# Minibinder variants against a Pseudoalteromonas LprI-domain protein

The binder covered a loop and the adjoining helical surface of the lysozyme inhibitor LprI N-terminal domain-containing protein from Pseudoalteromonas. This patch mixed exposed aliphatic side chains with polar and charged ones. All structures and binding effects described here, however plausible, were computed rather than measured.

Target sequence: MRKISSAILCLSPLMVNANPIDVSLTDCSGLESFHPIDSKVYIQCLDSNIDMLRRYQQSWINKLLHDIEIIQEQTGNTQLMPIIKRAVVYQEQYMEDTCKWRYLYTLPNSIKASIVHKKCTVRMLTRHIEDLQMPY

Starting binder, 66 residues: QPLSVSTARFVVRTLKRFLREARADGDEEEMRELRAAMRKARRQLRAAKAAAGVDGPDPDERDDDD

Here is the predicted structure of the unmutated complex.
């Protein structure tokens, strides 16, 4: 299921097209605001996109692990799985610390710090998904 | 530049949820501010639809007085 045929007028389960990330995200760019009410809406838009990106990231990780499990079964190569699992853990830790220091650097402006953190998270998840989508 | 229709609709739906939560909490000041934001958001949705050439009745444009 790496790609979805044009018979998608129903989904099987992923659209295939020229877009590097084919997930239904909301365009939050016009909502950016530091006003107390408007910023809540903007942050909610970013959070909604983060939730979608997290699900998409997990789906692509699961596909990678499944494909590697097959290769291990076929070749007896047991080195790939532990390395890949560690790389997934390292990416998560790198993203968490990278976005956390940008949050802390922005304090005491808590609204801006929250926005900075969530925009960082969106960027890092997007990059990781793009890496996971590369053929191997 | 006007929001896309999908983004403007997201804003309206998000504010409806925030109003439900503020009402459940009894936060009258928050409700007043959210109702003002909702009126703005519905205007933005109408403007986005006009810019995209989308017409017709839309449930998300209703309840301006909530």
């Amino acid at each position: 299921m790496r790609k979805i045929s044009s018979a998608i007028l129903c989904l099987s389960p992923l659209m295939v097209n020229a877009n590097p990330i084919d997930v239904s995200l909301t365009d939050c760019s016009g909502l950016e605001s530091f006003h107390p009410i408007d910023s809540k809406v903007y942050i909610q838009c970013l959070d909604s996109n983060i939730d979608m990106l997290r699900r998409y990231q997990q789906s692509w990780i699961n596909k990678l692990l499944h494909d590697i499990e097959i290769i291990q079964e076929q070749t007896g190569n047991t080195q790939l799985m532990p390395i890949i699992k560690r790389a997934v853990v390292y990416q998560e830790q790198y993203m968490e610390d990278t976005c956390k220091w940008r949050y802390l650097y922005t304090l005491p402006n808590s609204i801006k710090a929250s926005i900075v953190h969530k925009k960082c998270t969106v960027r890092m998840l997007t990059r990781h998904i793009e890496d996971l989508q590369m053929p191997y | 530049q006007p929001l896309s229709v999908s983004t403007a609709r997201f804003v309206v739906r998000t504010l409806k949820r925030f109003l439900r939560e503020a009402r459940a909490d009894g936060d009258e000041e928050e409700m007043r501010e959210l109702r003002a934001a909702m009126r703005k958001a519905r205007r933005q949705l109408r403007a986005a639809k006009a810019a995209a050439g989308v017409d017709g009745p839309d449930p998300d444009e209703r309840d301006d007085d909530d």

The binder's first helix ran from target Thr26, Asp27 and Leu31 across the target helix bearing Lys40, Val41, Gln44, Cys45 and Ser48. Its second helix reached target Ile37 and Lys40. Each mutant was made from, and compared with, the best design so far, called the reference. All edits were to the binder.

## 1. Ser6 to Lys, Leu15 to Ile

Changing Ser6 to Lys and Leu15 to Ile, both in the first helix, was predicted to strengthen binding. Ser6 had no stable partner, whereas the longer lysine grazed target Ser24, Leu25 and Thr26. Ile15 rested on target Val41 as leucine had, and binder Phe10 lost contact with target Thr26. The added reach toward the loop may have helped, but neither edit was tested alone. This mutant became the reference.

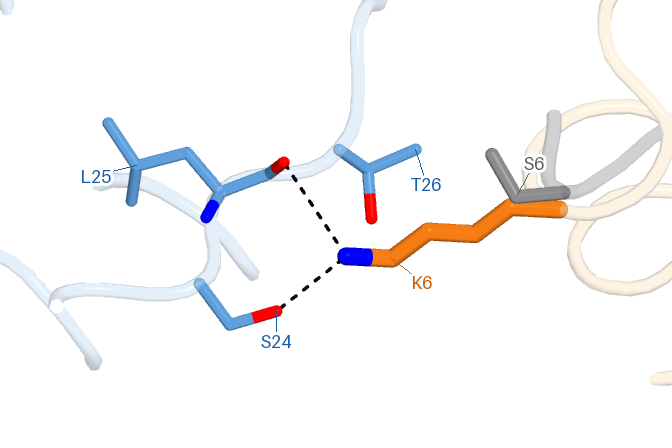
Ser6 to Lys, with the old side chain in gray, the new one in orange, and target Ser24, Leu25 and Thr26 in blue. Throughout, dashed lines are the polar contacts of just the one model drawn; the discussion ignores those that don't recur across predictions.

## 2. Thr7 to Ile, Thr14 to Gly, Ile15 to Trp

The mutant combining Thr7 to Ile, Thr14 to Gly and Ile15 to Trp was far less likely to bind, by the model, and could not be placed reliably. Thr7 had hydrogen-bonded to the backbone of target Asp27 and leaned on target Leu31, while Thr14 and Ile15 had met target Gln44 and Val41, respectively. Isoleucine lacks a hydroxyl, glycine destabilizes helices and tryptophan needs much more room, so any of these edits could have been responsible.

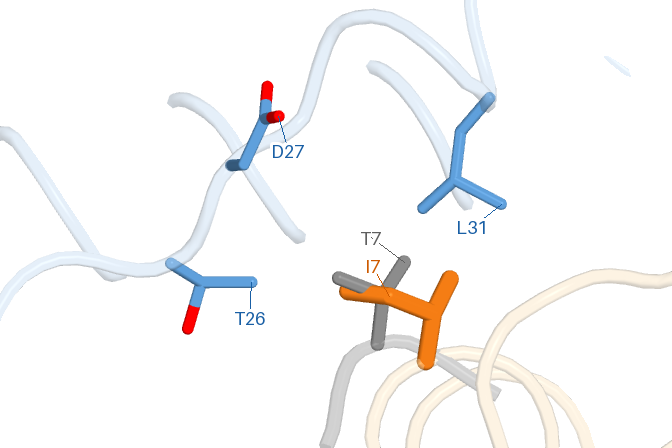
Thr7 to Ile beside target Thr26, Asp27 and Leu31.

## 3. Val11 to Met, Arg17 to Gln, Glu33 to Phe

Together, Val11 to Met, Arg17 to Gln and Glu33 to Phe were predicted to be severely damaging, leaving the binding mode uncertain. In the reference, Val11 sat against target Leu31 and Val41, Arg17 hydrogen-bonded to target Gln44, and Glu33 in the second helix lay against target Ile37. Crowding by methionine or phenylalanine was plausible, as was glutamine falling short of its partner, but these effects could not be separated.

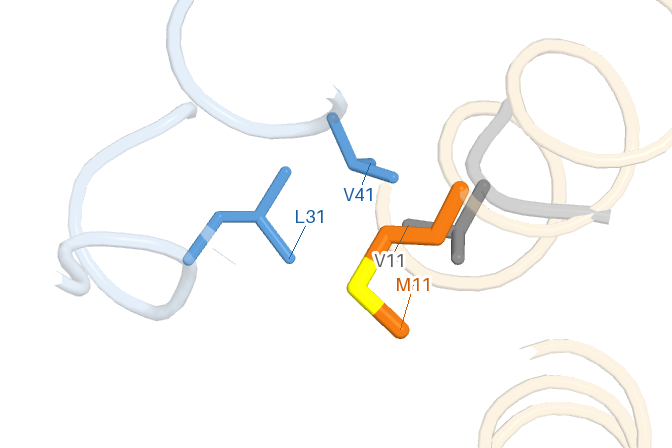
Val11 to Met, overlaid on the reference pose, with target Leu31 and Val41.

## 4. Phe10 to Ser

The single edit Phe10 to Ser was predicted to weaken binding greatly. The phenyl ring had extended from the first helix to cover target Gln44, Cys45 and Ser48, and no dependable complex emerged without it. A small polar serine probably left that surface uncovered.

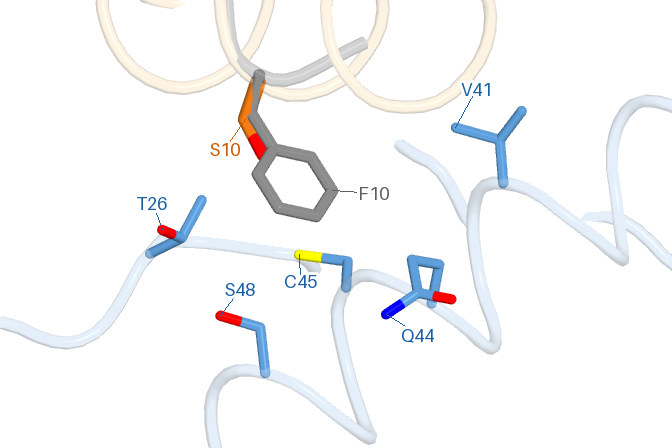
Phe10 to Ser with target Thr26, Val41, Gln44, Cys45 and Ser48.

## 5. Val54 to Ile

Val54 to Ile was predicted to be tolerated, with essentially no change. Neither side chain engaged the target steadily from this loop position, so the extra carbon presumably had nothing to act on. The edit was not kept.

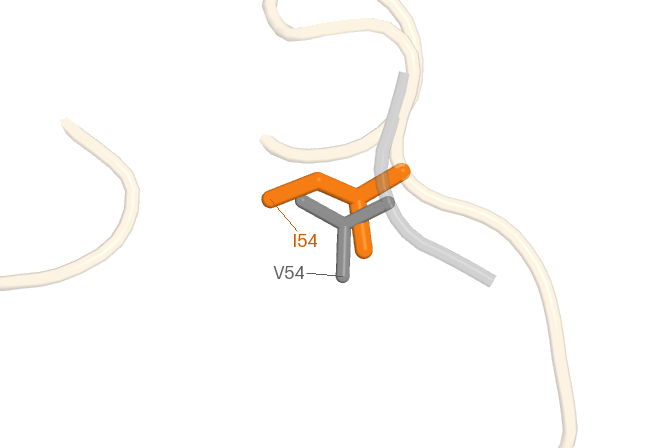
Val54 to Ile, with no target residue near enough to be drawn.

## 6. Lys6 to Glu

By the model, Lys6 to Glu made the design less likely to bind. Lysine had brushed target Ser24, Leu25 and Thr26, but glutamate kept only a light touch on Thr26. Its shorter reach, or its negative charge near a loop containing target Asp27, may have explained the loss. Lys6 stayed.

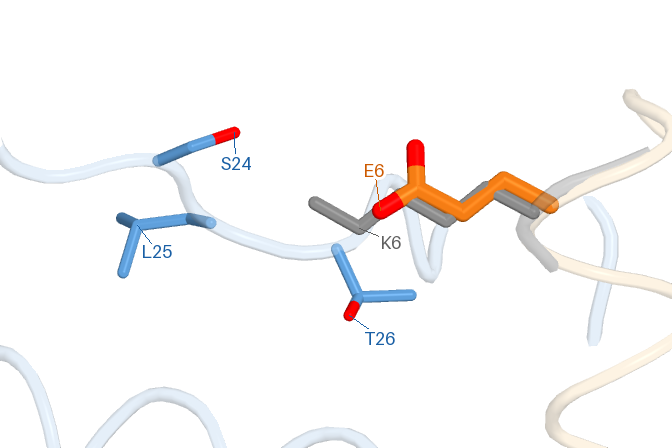
Lys6 to Glu next to target Ser24, Leu25 and Thr26.

## 7. Phe10 to Met

A large loss of binding was predicted for Phe10 to Met, and the binder's placement became unreliable. Methionine is hydrophobic, but its narrow, flexible chain apparently could not replace a flat ring over target Gln44, Cys45 and Ser48. Shape seemed to matter here as well as hydrophobicity.

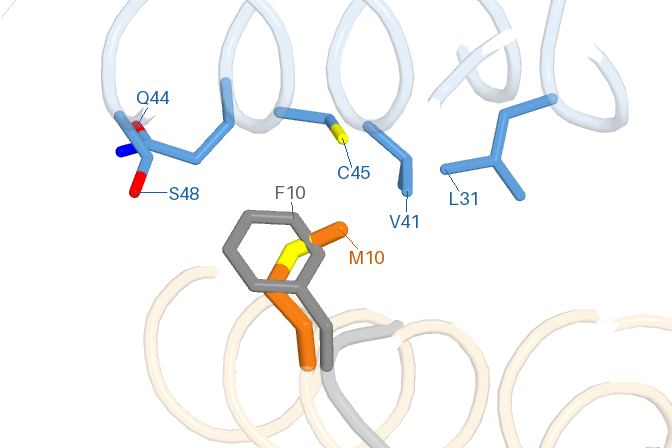
Phe10 to Met with target Leu31, Val41, Gln44, Cys45 and Ser48.

## 8. Phe18 to Leu, Lys49 to Arg

With Phe18 to Leu and Lys49 to Arg, the mutant was about as likely to bind as the reference, by the model. Phe18, in the first helix, had pressed against target Lys40, Val41 and Gln44, which leucine only skimmed. Position 49 in the second helix had no steady partner either way. Closer contact of binder Lys6 with target Thr26, and of binder Thr14 with target Val41, may have compensated. Neither edit was carried forward.

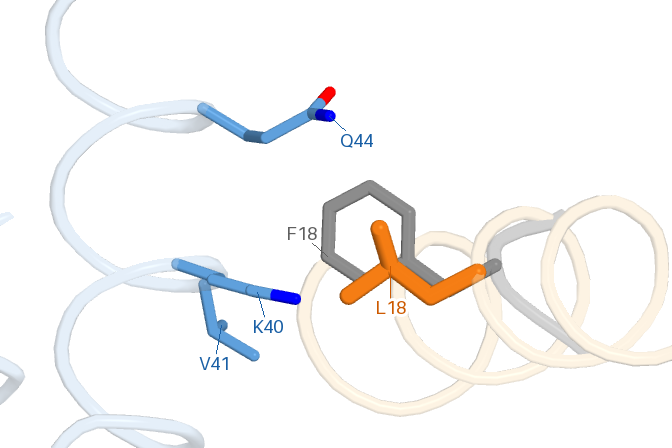
Phe18 to Leu beside target Lys40, Val41 and Gln44.

## 9. Val11 to Ala

Val11 to Ala was predicted to be advantageous, and this mutant became the reference. Alanine only lightly met target Leu31 and Val41, where valine had made full contact. Binder Lys6 settled onto target Thr26, while binder Leu3 and Leu34 lost their contacts with target Leu31 and Ile37, respectively. The contacts alone did not explain the gain, though a smaller side chain may have let the helix seat more comfortably.

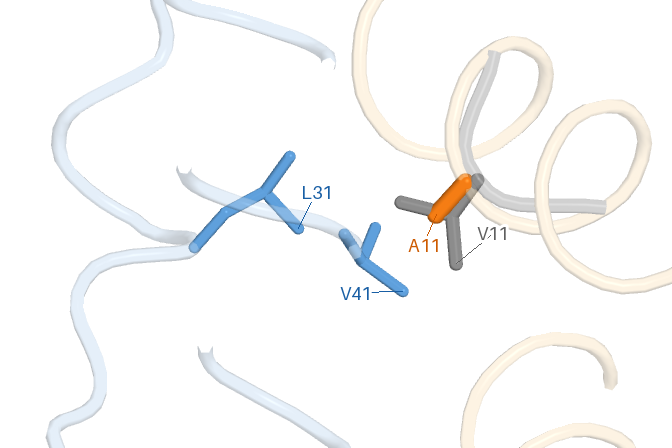
Val11 to Ala with target Leu31 and Val41.

## 10. Thr14 to Leu, Phe18 to Leu

Pairing Thr14 to Leu with Phe18 to Leu was predicted to weaken binding sharply, and gave no trustworthy complex. Thr14 had rested on target Gln44, and Phe18 on target Lys40 and Val41. Because Leu18 had been tolerated in mutant 8, suspicion fell on Leu14, a larger nonpolar residue facing a polar glutamine. That earlier mutant still had Val11, however, so the comparison was imperfect.

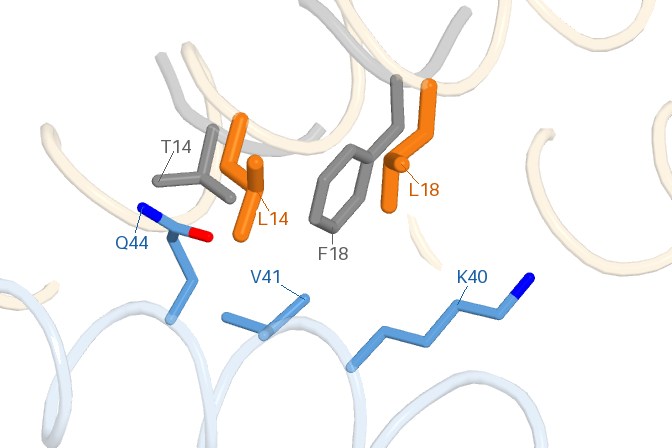
Thr14 to Leu and Phe18 to Leu near target Lys40, Val41 and Gln44.

## 11. Phe10 to Tyr, Ile15 to Val

Phe10 to Tyr with Ile15 to Val left the design much less likely to bind, by the model, and its position unresolved. Tyrosine's hydroxyl may not have fitted where the ring met target Gln44, Cys45 and Ser48. The shorter valine may also have loosened the contact with target Val41.

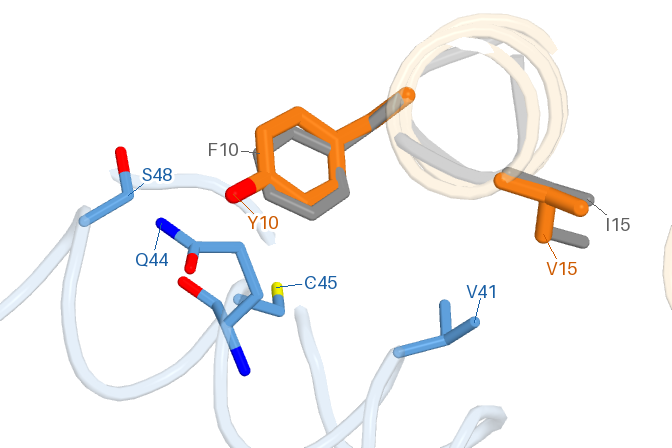
Phe10 to Tyr and Ile15 to Val with target Val41, Gln44, Cys45 and Ser48.

## 12. Lys6 to Met, Ile15 to Trp

The edits Lys6 to Met and Ile15 to Trp were predicted to be highly damaging, with no credible bound arrangement. In the reference, Lys6 hydrogen-bonded to the backbone of target Leu25 and lay along target Thr26, and methionine's side chain cannot donate such a bond. Trp15 had also featured in mutant 2, which suggested too much bulk against target Val41, although it was never tested alone.

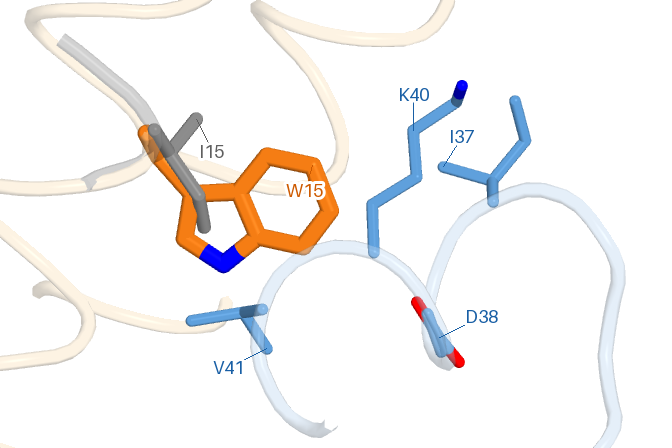
Ile15 to Trp beside target Ile37, Asp38, Lys40 and Val41.

## 13. Val5 to Ile, Ala37 to Leu

Much weaker binding was predicted for Val5 to Ile combined with Ala37 to Leu. Position 5 made no steady target contact before or after. In the second helix, binder Ala37 had just reached target Ile37 and Asp38, and leucine lay firmly against both. More contact was therefore no guarantee of improvement. Leucine may have wedged the helices apart or shielded the aspartate from water.

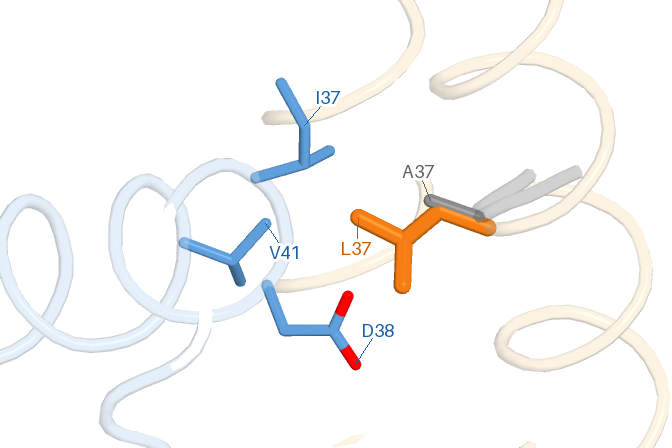
Binder Ala37 to Leu with target Ile37, Asp38 and Val41.

## 14. Phe10 to Trp

Phe10 to Trp was predicted to be very damaging, and the complex could not be modelled with confidence. The larger indole presumably did not fit the space over target Gln44, Cys45 and Ser48. Taken with the serine, methionine and tyrosine mutants, this pointed to a site closely matched to phenylalanine.

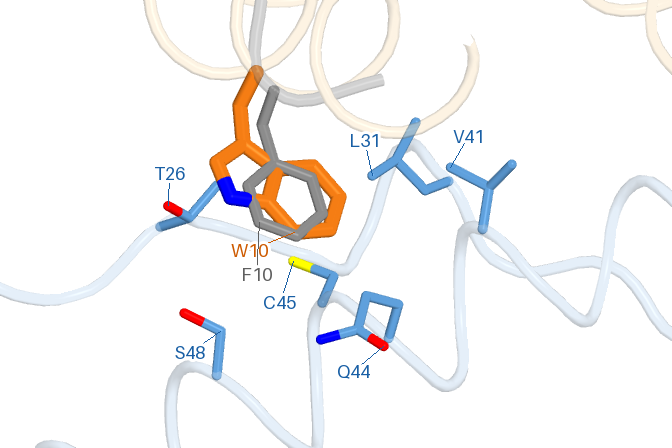
Phe10 to Trp among target Thr26, Leu31, Val41, Gln44, Cys45 and Ser48.

## 15. Leu3 to Tyr

After Leu3 to Tyr, binding was far less likely, by the model, and no reliable placement was found. Leu3, in the loop before the first helix, had nestled against target Gly30. Because glycine has no side chain, this meant a close approach to the backbone, which a long, rigid phenol may have been unable to make.

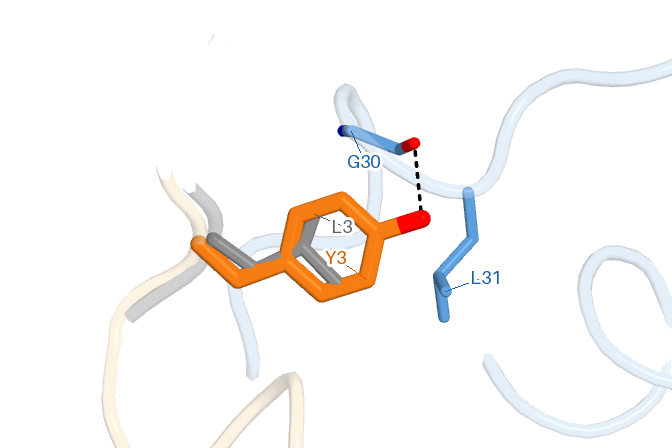
Leu3 to Tyr next to target Gly30 and Leu31.

## 16. Ile15 to Leu, Phe18 to Tyr, Asp60 to Leu

The combination of Ile15 to Leu, Phe18 to Tyr and Asp60 to Leu was predicted to strengthen binding, and all three were kept. Leu15, the starting residue, still covered target Val41. Tyr18 retained the ring's contact with target Lys40, gave up Val41 and hydrogen-bonded to target Gln44. Loop position 60 remained without a steady partner. Binder Leu3 regained target Leu31, while binder Arg17 lost its hydrogen bond to target Gln44 and binder Glu30 its salt bridge to target Lys40. Tyrosine's new bond was a plausible contributor, but no mutant isolated it.

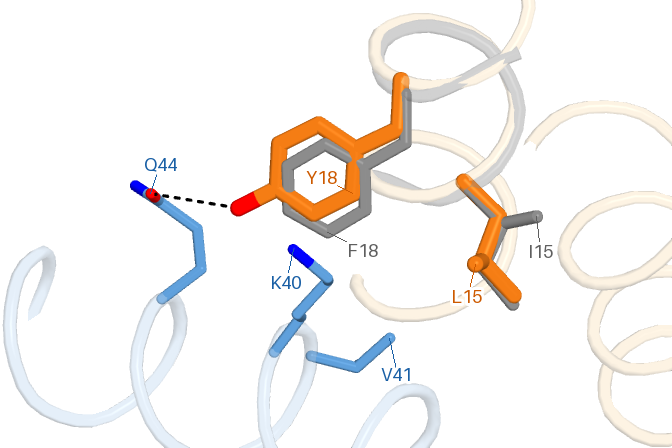
Phe18 to Tyr and Ile15 to Leu with target Lys40, Val41 and Gln44.

## What the target wants from a binder

Mutant 16 was the best design, far more likely to bind than the start, by the model. Its net edits were Ser6 to Lys, Val11 to Ala, Phe18 to Tyr and Asp60 to Leu.

Final binder: QPLSVKTARFAVRTLKRYLREARADGDEEEMRELRAAMRKARRQLRAAKAAAGVDGPDPLERDDDD

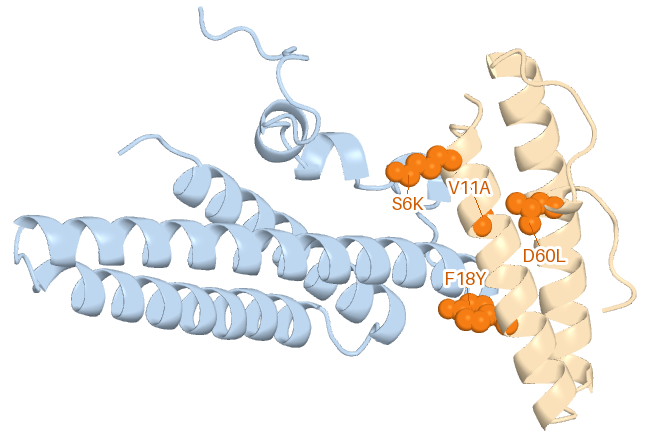
The final complex, with the target in pale blue, the binder in pale orange and the side chains that differ from the start as orange spheres.

The predictions favored an interface carried by the binder's first helix, with Phe10 over target Gln44, Cys45 and Ser48, a small alanine at position 11, and leucine or isoleucine at 15 against target Val41. Around this core, they favored Leu3 on target Gly30 and Leu31, Lys6 along target Thr26, Thr7 bonded to the backbone of target Asp27, and a compact Thr14 beside target Gln44. Position 18 was more permissive, with tyrosine in the best design. From the second helix of that design, binder Glu33 met target Ile37, and binder Lys40 formed a salt bridge with target Asp38.

The predictions disfavored every tested replacement of binder Phe10, glutamate at position 6 and tyrosine at 3. Extra bulk at binder positions 11, 14, 15 and 37 also looked best avoided, although that evidence came mostly from combined edits.